# Side-chain changes in a minibinder against D-alanine--poly(phosphoribitol) ligase subunit 2

The target was D-alanine--poly(phosphoribitol) ligase subunit 2 from Solirubrobacterales.

Target sequence: MSGPQALEPIVGDLIREAIQVDVPAVDTDLIETGLLDSLALVTLITELEREFGFQLPLDDFDVERFRTVERIAAFVAEHRPEAEGSAA

Starting binder sequence: MSIRRRELELLKKSYRQLAESPRTRRMYREMKRRNKRRIREFLGDEELVEELEEFFEELDEEIANQ

Predicted complex (target, then binder):
Amino acid sequence: MSGPQALEPIVGDLIREAIQVDVPAVDTDLIETGLLDSLALVTLITELEREFGFQLPLDDFDVERFRTVERIAAFVAEHRPEAEGSAA
Amino acid sequence: MSIRRRELELLKKSYRQLAESPRTRRMYREMKRRNKRRIREFLGDEELVEELEEFFEELDEEIANQ
């Protein structure tokens, strides 16, 4: 599992588990649809940090990165490139 | 309680970014209204809730002065 697209199913599962939302497509706008409100976003960020082992610097926070599963997966990939291959 | 302080700072950052862009300002107002009770319950600490409410007042003033 090496590309950001490989993270999309994992991110989708995390969203389902953490905030009880089933996202219909990886390009669904989570904010415009109301599936991801402000509290759910904070919860999701905390769970992403825990699951993928990174800490988002508050100064690098950009709400636009969390609008879709595709963007979230790309964001995670930028913070944890090949952690499985390089850390293990 | 103080264990929610990071979450408070993330909430502030998310709301500020939505409010500062004209494209997303409507979503800022909607999320602020819709989530008020749930956020109060999530934070569980009246002092943190007060900090967030003061933050919203200041942010709304900044927007009005632009």

None of these binders was made or assayed, and all structures and effects on binding are computed predictions.

## Round 1: L11V

L11, in the binder's first helix, lay against target S38 and V42 and was changed to valine. Predicted affinity stayed about level with that of the starting design, which remained the reference. V11 only grazed those two residues, and binder L10 lost contact with target V42, suggesting that this packing contributed little in the starting design.

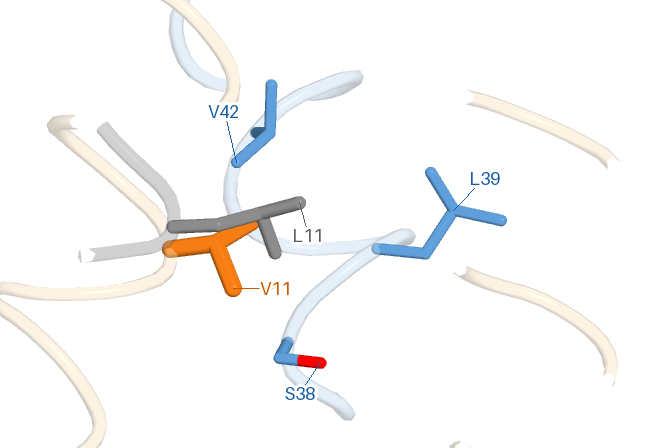
L11V beside target S38, L39 and V42, with the old side chain in gray, the new one in orange and target residues in blue. Dashes in these pictures mark polar contacts in a single prediction; only those that persist from model to model count as bonds in the text.

## Round 2: L10K

Lysine replaced binder L10, which sat among target V42, I45 and L58. The variant came out far behind in the prediction and was dropped. It could not be placed on the target with confidence, so its contacts were unknown. A charged group would probably be costly to bury among three hydrocarbon side chains.

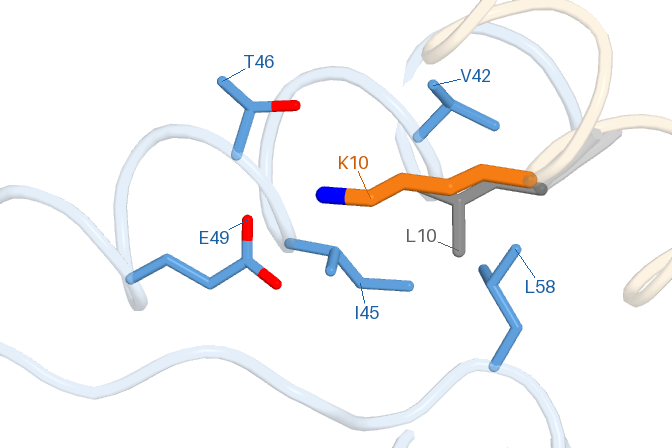
L10K overlaid on the reference pose, with target V42, I45, T46, E49 and L58.

## Round 3: L11A

Binder L11, in contact with target S38 and V42, was cut back to alanine. The change was predicted to be harmless, though it was not kept. A11 scarcely reached V42, while binder S14 gained a hydrogen bond to target S38 and binder N35 met target L39. These additions may have offset the lost packing.

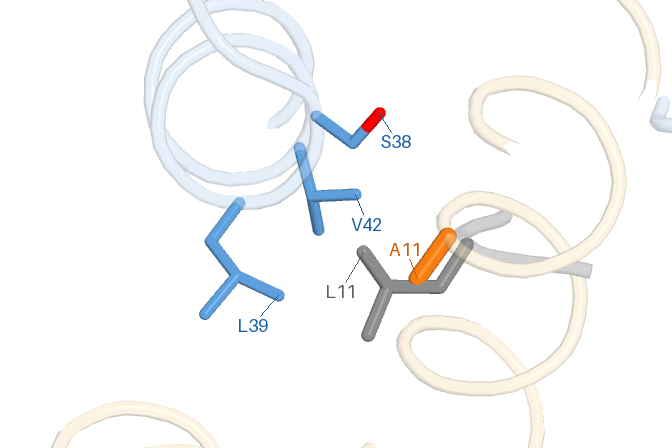
L11A with target S38, L39 and V42.

## Round 4: R6N

Binder R6 formed a salt bridge with target E49 and a hydrogen bond to the backbone of target L56. With asparagine in its place, predicted affinity decreased sharply, and arginine was retained. No reliable binding pose emerged. Asparagine, neutral and much shorter, probably could not span the two partners.

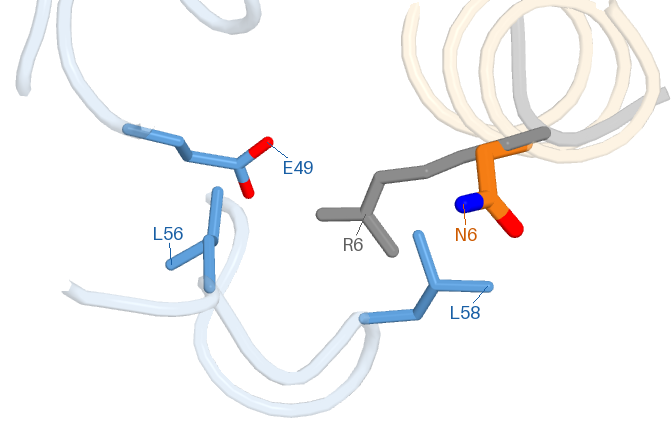
R6N with target E49, L56 and L58.

## Round 5: E7D

Binder E7, which rested on target V42, was shortened to aspartate. The prediction hardly moved, and the reference stood. D7 still touched V42, and binder S14 gained a hydrogen bond to target S38. The length of the acidic side chain seemed to matter little.

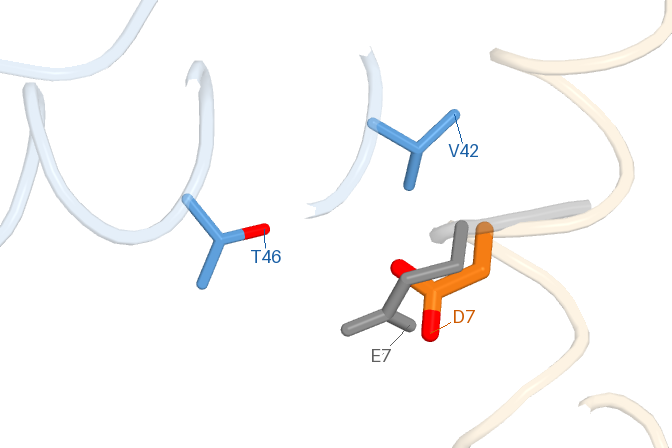
E7D with target V42 and T46.

## Round 6: R6Q

Glutamine took the place of binder R6, the partner of target E49 and the L56 backbone. This was predicted to be very harmful and was discarded. The variant had no dependable pose either. Since a longer amide did not rescue the position, arginine's charge, its full reach or both were probably needed.

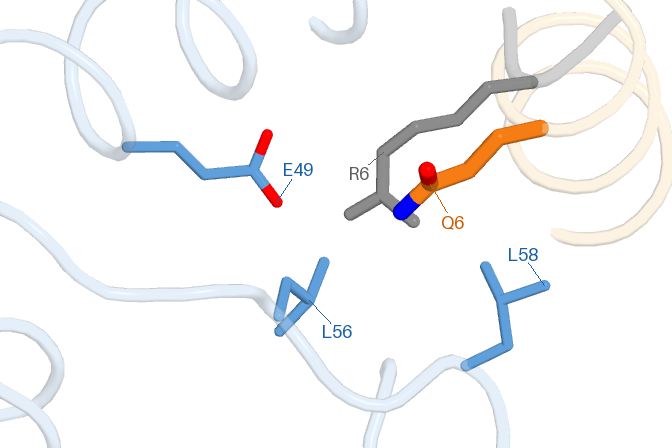
R6Q with target E49, L56 and L58.

## Round 7: E7Q

Binder E7, lying against target V42, became glutamine, which has a similar shape but no charge. Predicted affinity increased, and the variant became the reference. Q7 kept the V42 contact and added a hydrogen bond to target T46. Elsewhere, binder M1 met target L58 and binder N35 met target L39. Because exchanging one acid for another had made no difference, the gain plausibly came from the amide's hydrogen bond or from removing negative charge near an acidic target.

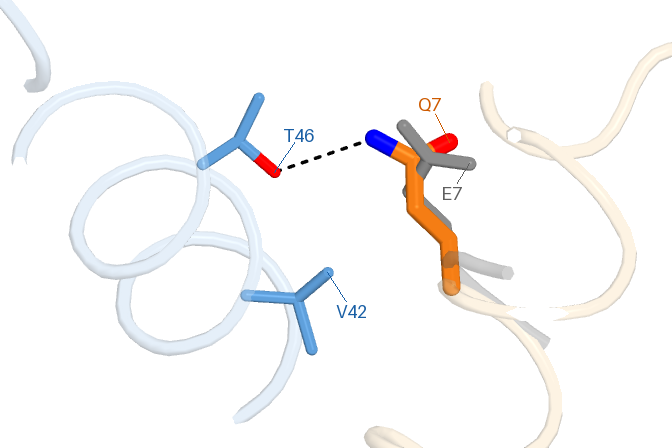
E7Q with target V42 and T46.

## Round 8: S14A

Alanine was substituted for binder S14, which touched target F61. The variant came out ahead in the prediction, so the reference now carried E7Q/S14A. A14 touched the same ring, and the contacts alone did not explain the gain. Alanine favors helices more than serine does, and its methyl group may better suit an aromatic neighbor.

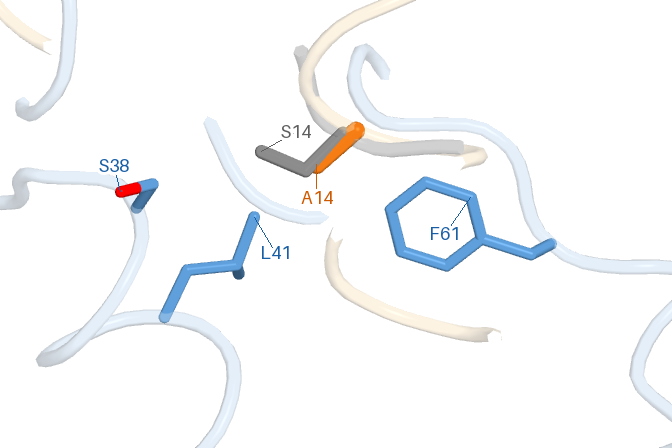
S14A with target S38, L41 and F61.

## Round 9: L11A

In the E7Q/S14A reference, binder L11 contacted target S38, L39 and V42. Changing it to alanine decreased predicted affinity, and leucine stayed. A11 made only glancing contact with V42, which binder L10 no longer touched, although binder L18 reached target V63.

The same change had been neutral in round 3. One possible explanation is that binder S14 had then compensated with a hydrogen bond to target S38, which the A14 side chain could not form. Leucine also now had the L39 contact to lose.

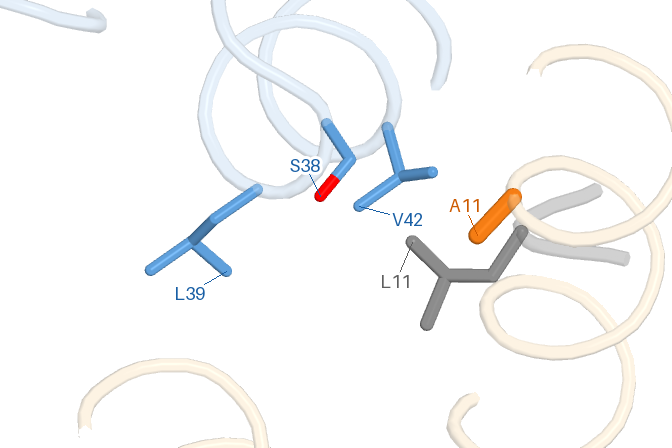
L11A in the E7Q/S14A binder, with target S38, L39 and V42.

## Round 10: F42W

F42, in the binder's second helix, covered target L39 and V42 and was enlarged to tryptophan. The change was predicted to be harmful and was not adopted. W42 retained only L39. Binder L10, L11 and N35 also lost their respective contacts with target V42, L39 and S38, suggesting that the larger ring disturbed the surrounding fit.

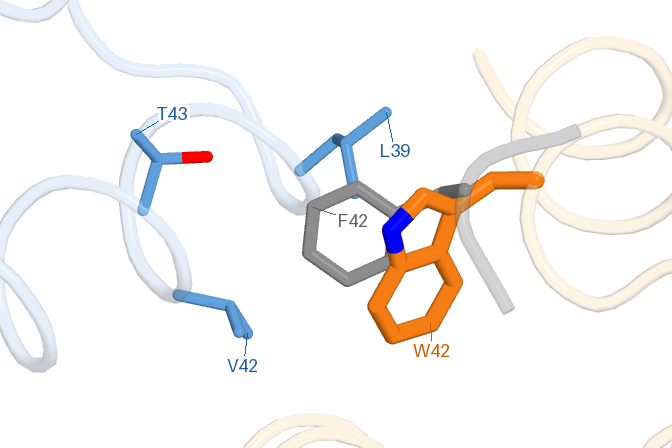
F42W with target L39, V42 and T43.

## Round 11: R38E

Binder R38 made a salt bridge with target D37 and leaned on target L39. Reversing its charge with glutamate left the variant far behind in the prediction, with the reference unchanged. E38 placed a negative charge near D37, and binder M1, L10 and L11 each lost some packing. Turning an attraction into a repulsion was the likely cause.

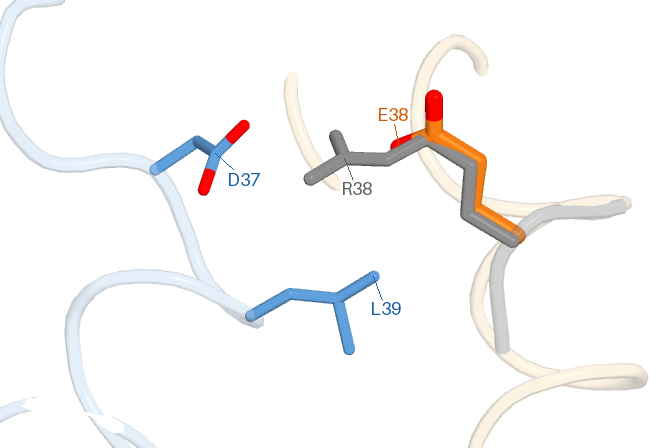
R38E with target D37 and L39.

## Round 12: F42N

Asparagine replaced the ring of binder F42, which lay over target L39 and V42. Predicted affinity decreased steeply, so phenylalanine remained. N42 touched L39 alone, and binder N35 lost its own contact with that residue. Together with the tryptophan result, this suggested that the site needed a nonpolar group of suitable size, and tolerated excess bulk better than a small polar amide.

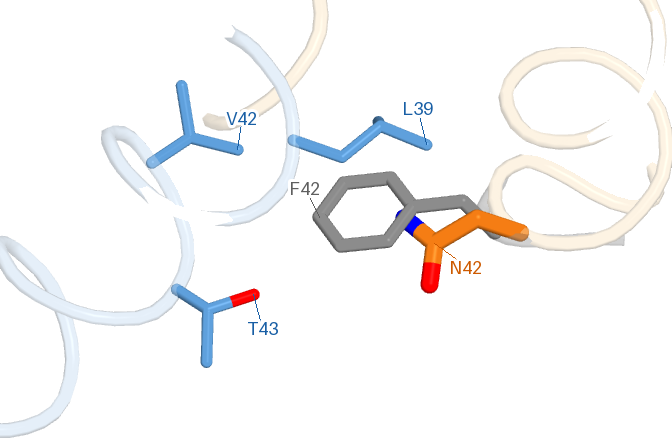
F42N with target L39, V42 and T43.

## Round 13: K13L

Binder K13, which ran alongside target L58 and F61, was changed to leucine. The variant came out about even in the prediction and was not carried forward. L13 preserved both contacts, and binder Q17 added one with target D62. Leucine apparently could stand in for the hydrocarbon stem of lysine.

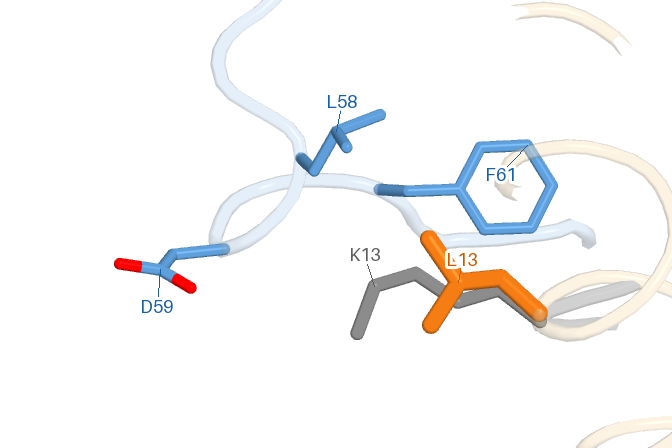
K13L with target L58, D59 and F61.

## Round 14: M27F

Phenylalanine replaced M27, which reached from the binder's second helix to target I31 and E32. The change was predicted to be helpful and joined E7Q/S14A in the reference. F27 touched the same pair, while binder R26 gained a salt bridge with target E32 and binder L18 settled against target V63. The rigid ring may have offered a broader packing surface and seated nearby residues more favorably.

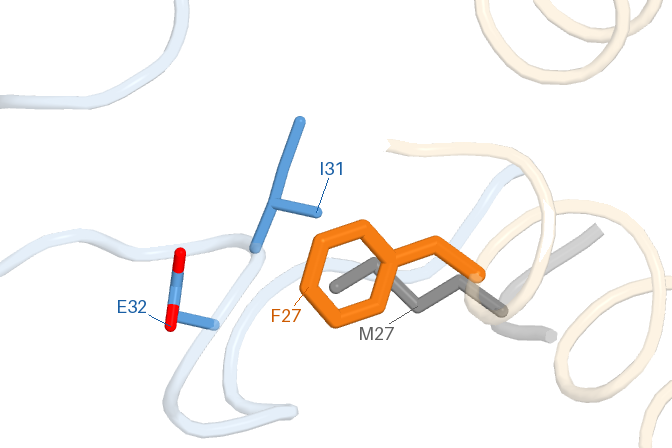
M27F with target I31 and E32.

## Round 15: L10I

Binder L10, nestled among target V42, I45 and L58, was exchanged for its isomer isoleucine. The variant fell behind in the prediction and was set aside. I10 kept those contacts and even added target F61. However, binder E9 left target L58, and binder K13 lost a salt bridge that it now made with target D59 in the reference. Branching nearer the backbone may have shifted these neighbors, and isoleucine also favors helices less than leucine.

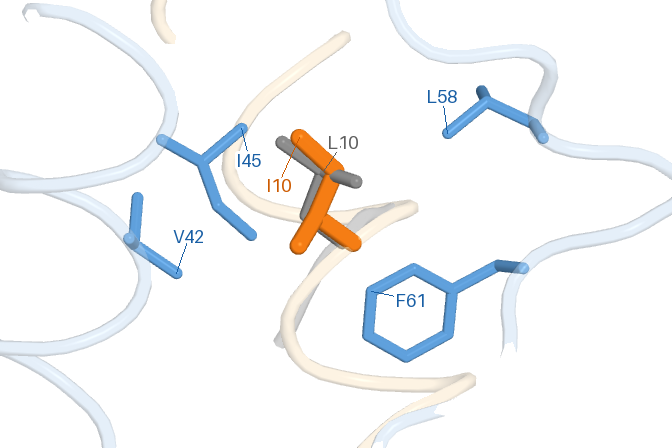
L10I with target V42, I45, L58 and F61.

## Round 16: R38Q

Binder R38, paired with target D37 and resting on target L39, became neutral glutamine. Predicted affinity decreased, and arginine was kept. Q38 had no salt bridge and only brushed L39, while binder L10 lost target V42. The penalty was milder than for R38E, albeit against a later reference, consistent with one cost for losing arginine's contacts and another for adding repulsion.

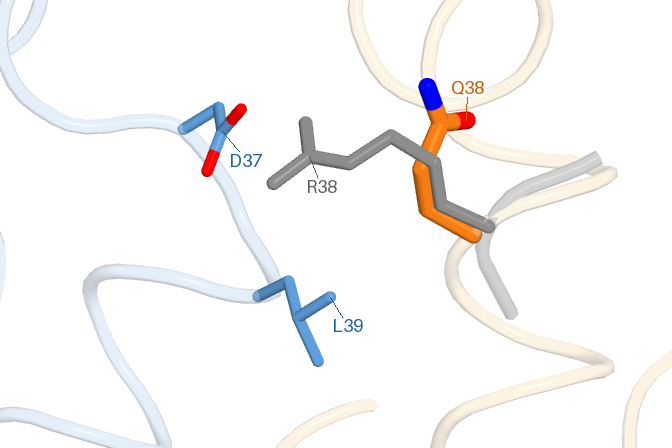
R38Q with target D37 and L39.

## Round 17: K13R

Arginine replaced binder K13, which touched target L58 and F61 and formed a salt bridge with target D59. The change was predicted to be harmless but brought no clear gain, so lysine stayed. R13 kept all these interactions and added a hydrogen bond to the L58 backbone. With leucine also tolerated, the packing common to all three side chains seemed more relevant than their tips.

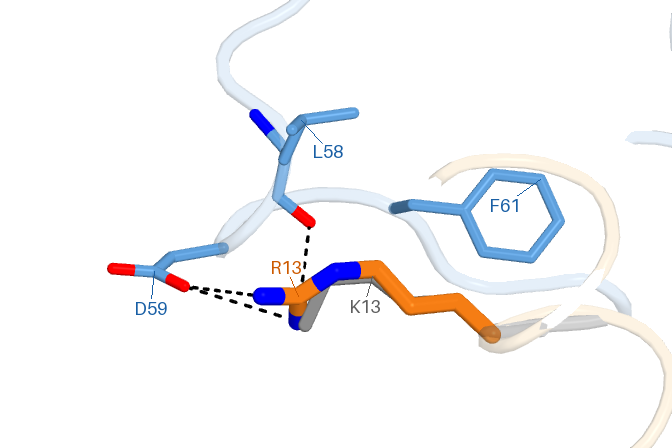
K13R with target L58, D59 and F61.

## The final design: E7Q/S14A/M27F

The best design carried E7Q/S14A/M27F and came out far ahead of the starting binder in the prediction, with a confidently modelled interface.

Final binder sequence: MSIRRRQLELLKKAYRQLAESPRTRRFYREMKRRNKRRIREFLGDEELVEELEEFFEELDEEIANQ

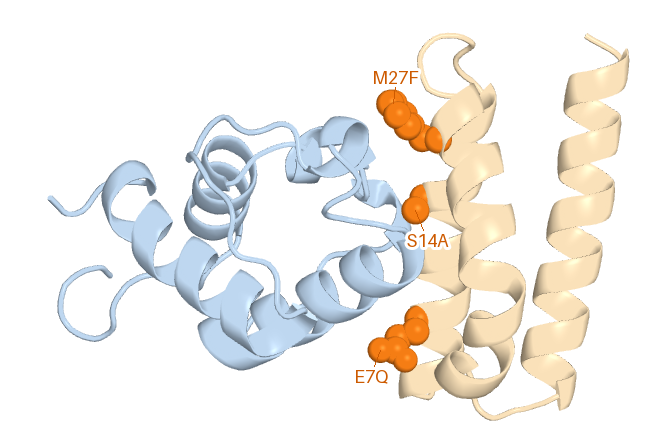
The final complex, with the target in pale blue, the binder in pale orange and the side chains changed by E7Q/S14A/M27F as orange spheres.

## What the target wants from a binder

The predictions favored a nonpolar center flanked by positive charges. At the center, binder L10 met target V42, I45 and L58, while binder L11 and F42 covered target L39 and V42. Shape appeared to matter along with polarity, since leucine was preferred to isoleucine at position 10 and phenylalanine to tryptophan at 42. On the flanks, binder R6 and R38 paired with target E49 and D37, and every replacement tried for either lowered predicted affinity.

Further predicted gains came from a neutral amide at binder position 7 beside target T46, alanine at 14 against target F61, and an aromatic ring at 27 over target I31 and E32. Position 13 accepted lysine, leucine or arginine. Binder Y15 and N35 hydrogen-bonded to target S38, and binder Q17 to the backbone of target F61 and V63, but these positions were never varied.

The predictions weighed most heavily against lysine at binder position 10, a small polar residue at 42, an acid at 38 and neutral amides at 6. They also favored keeping leucine at 11, where alanine was tolerated at the start but was predicted to be harmful once E7Q/S14A was in place.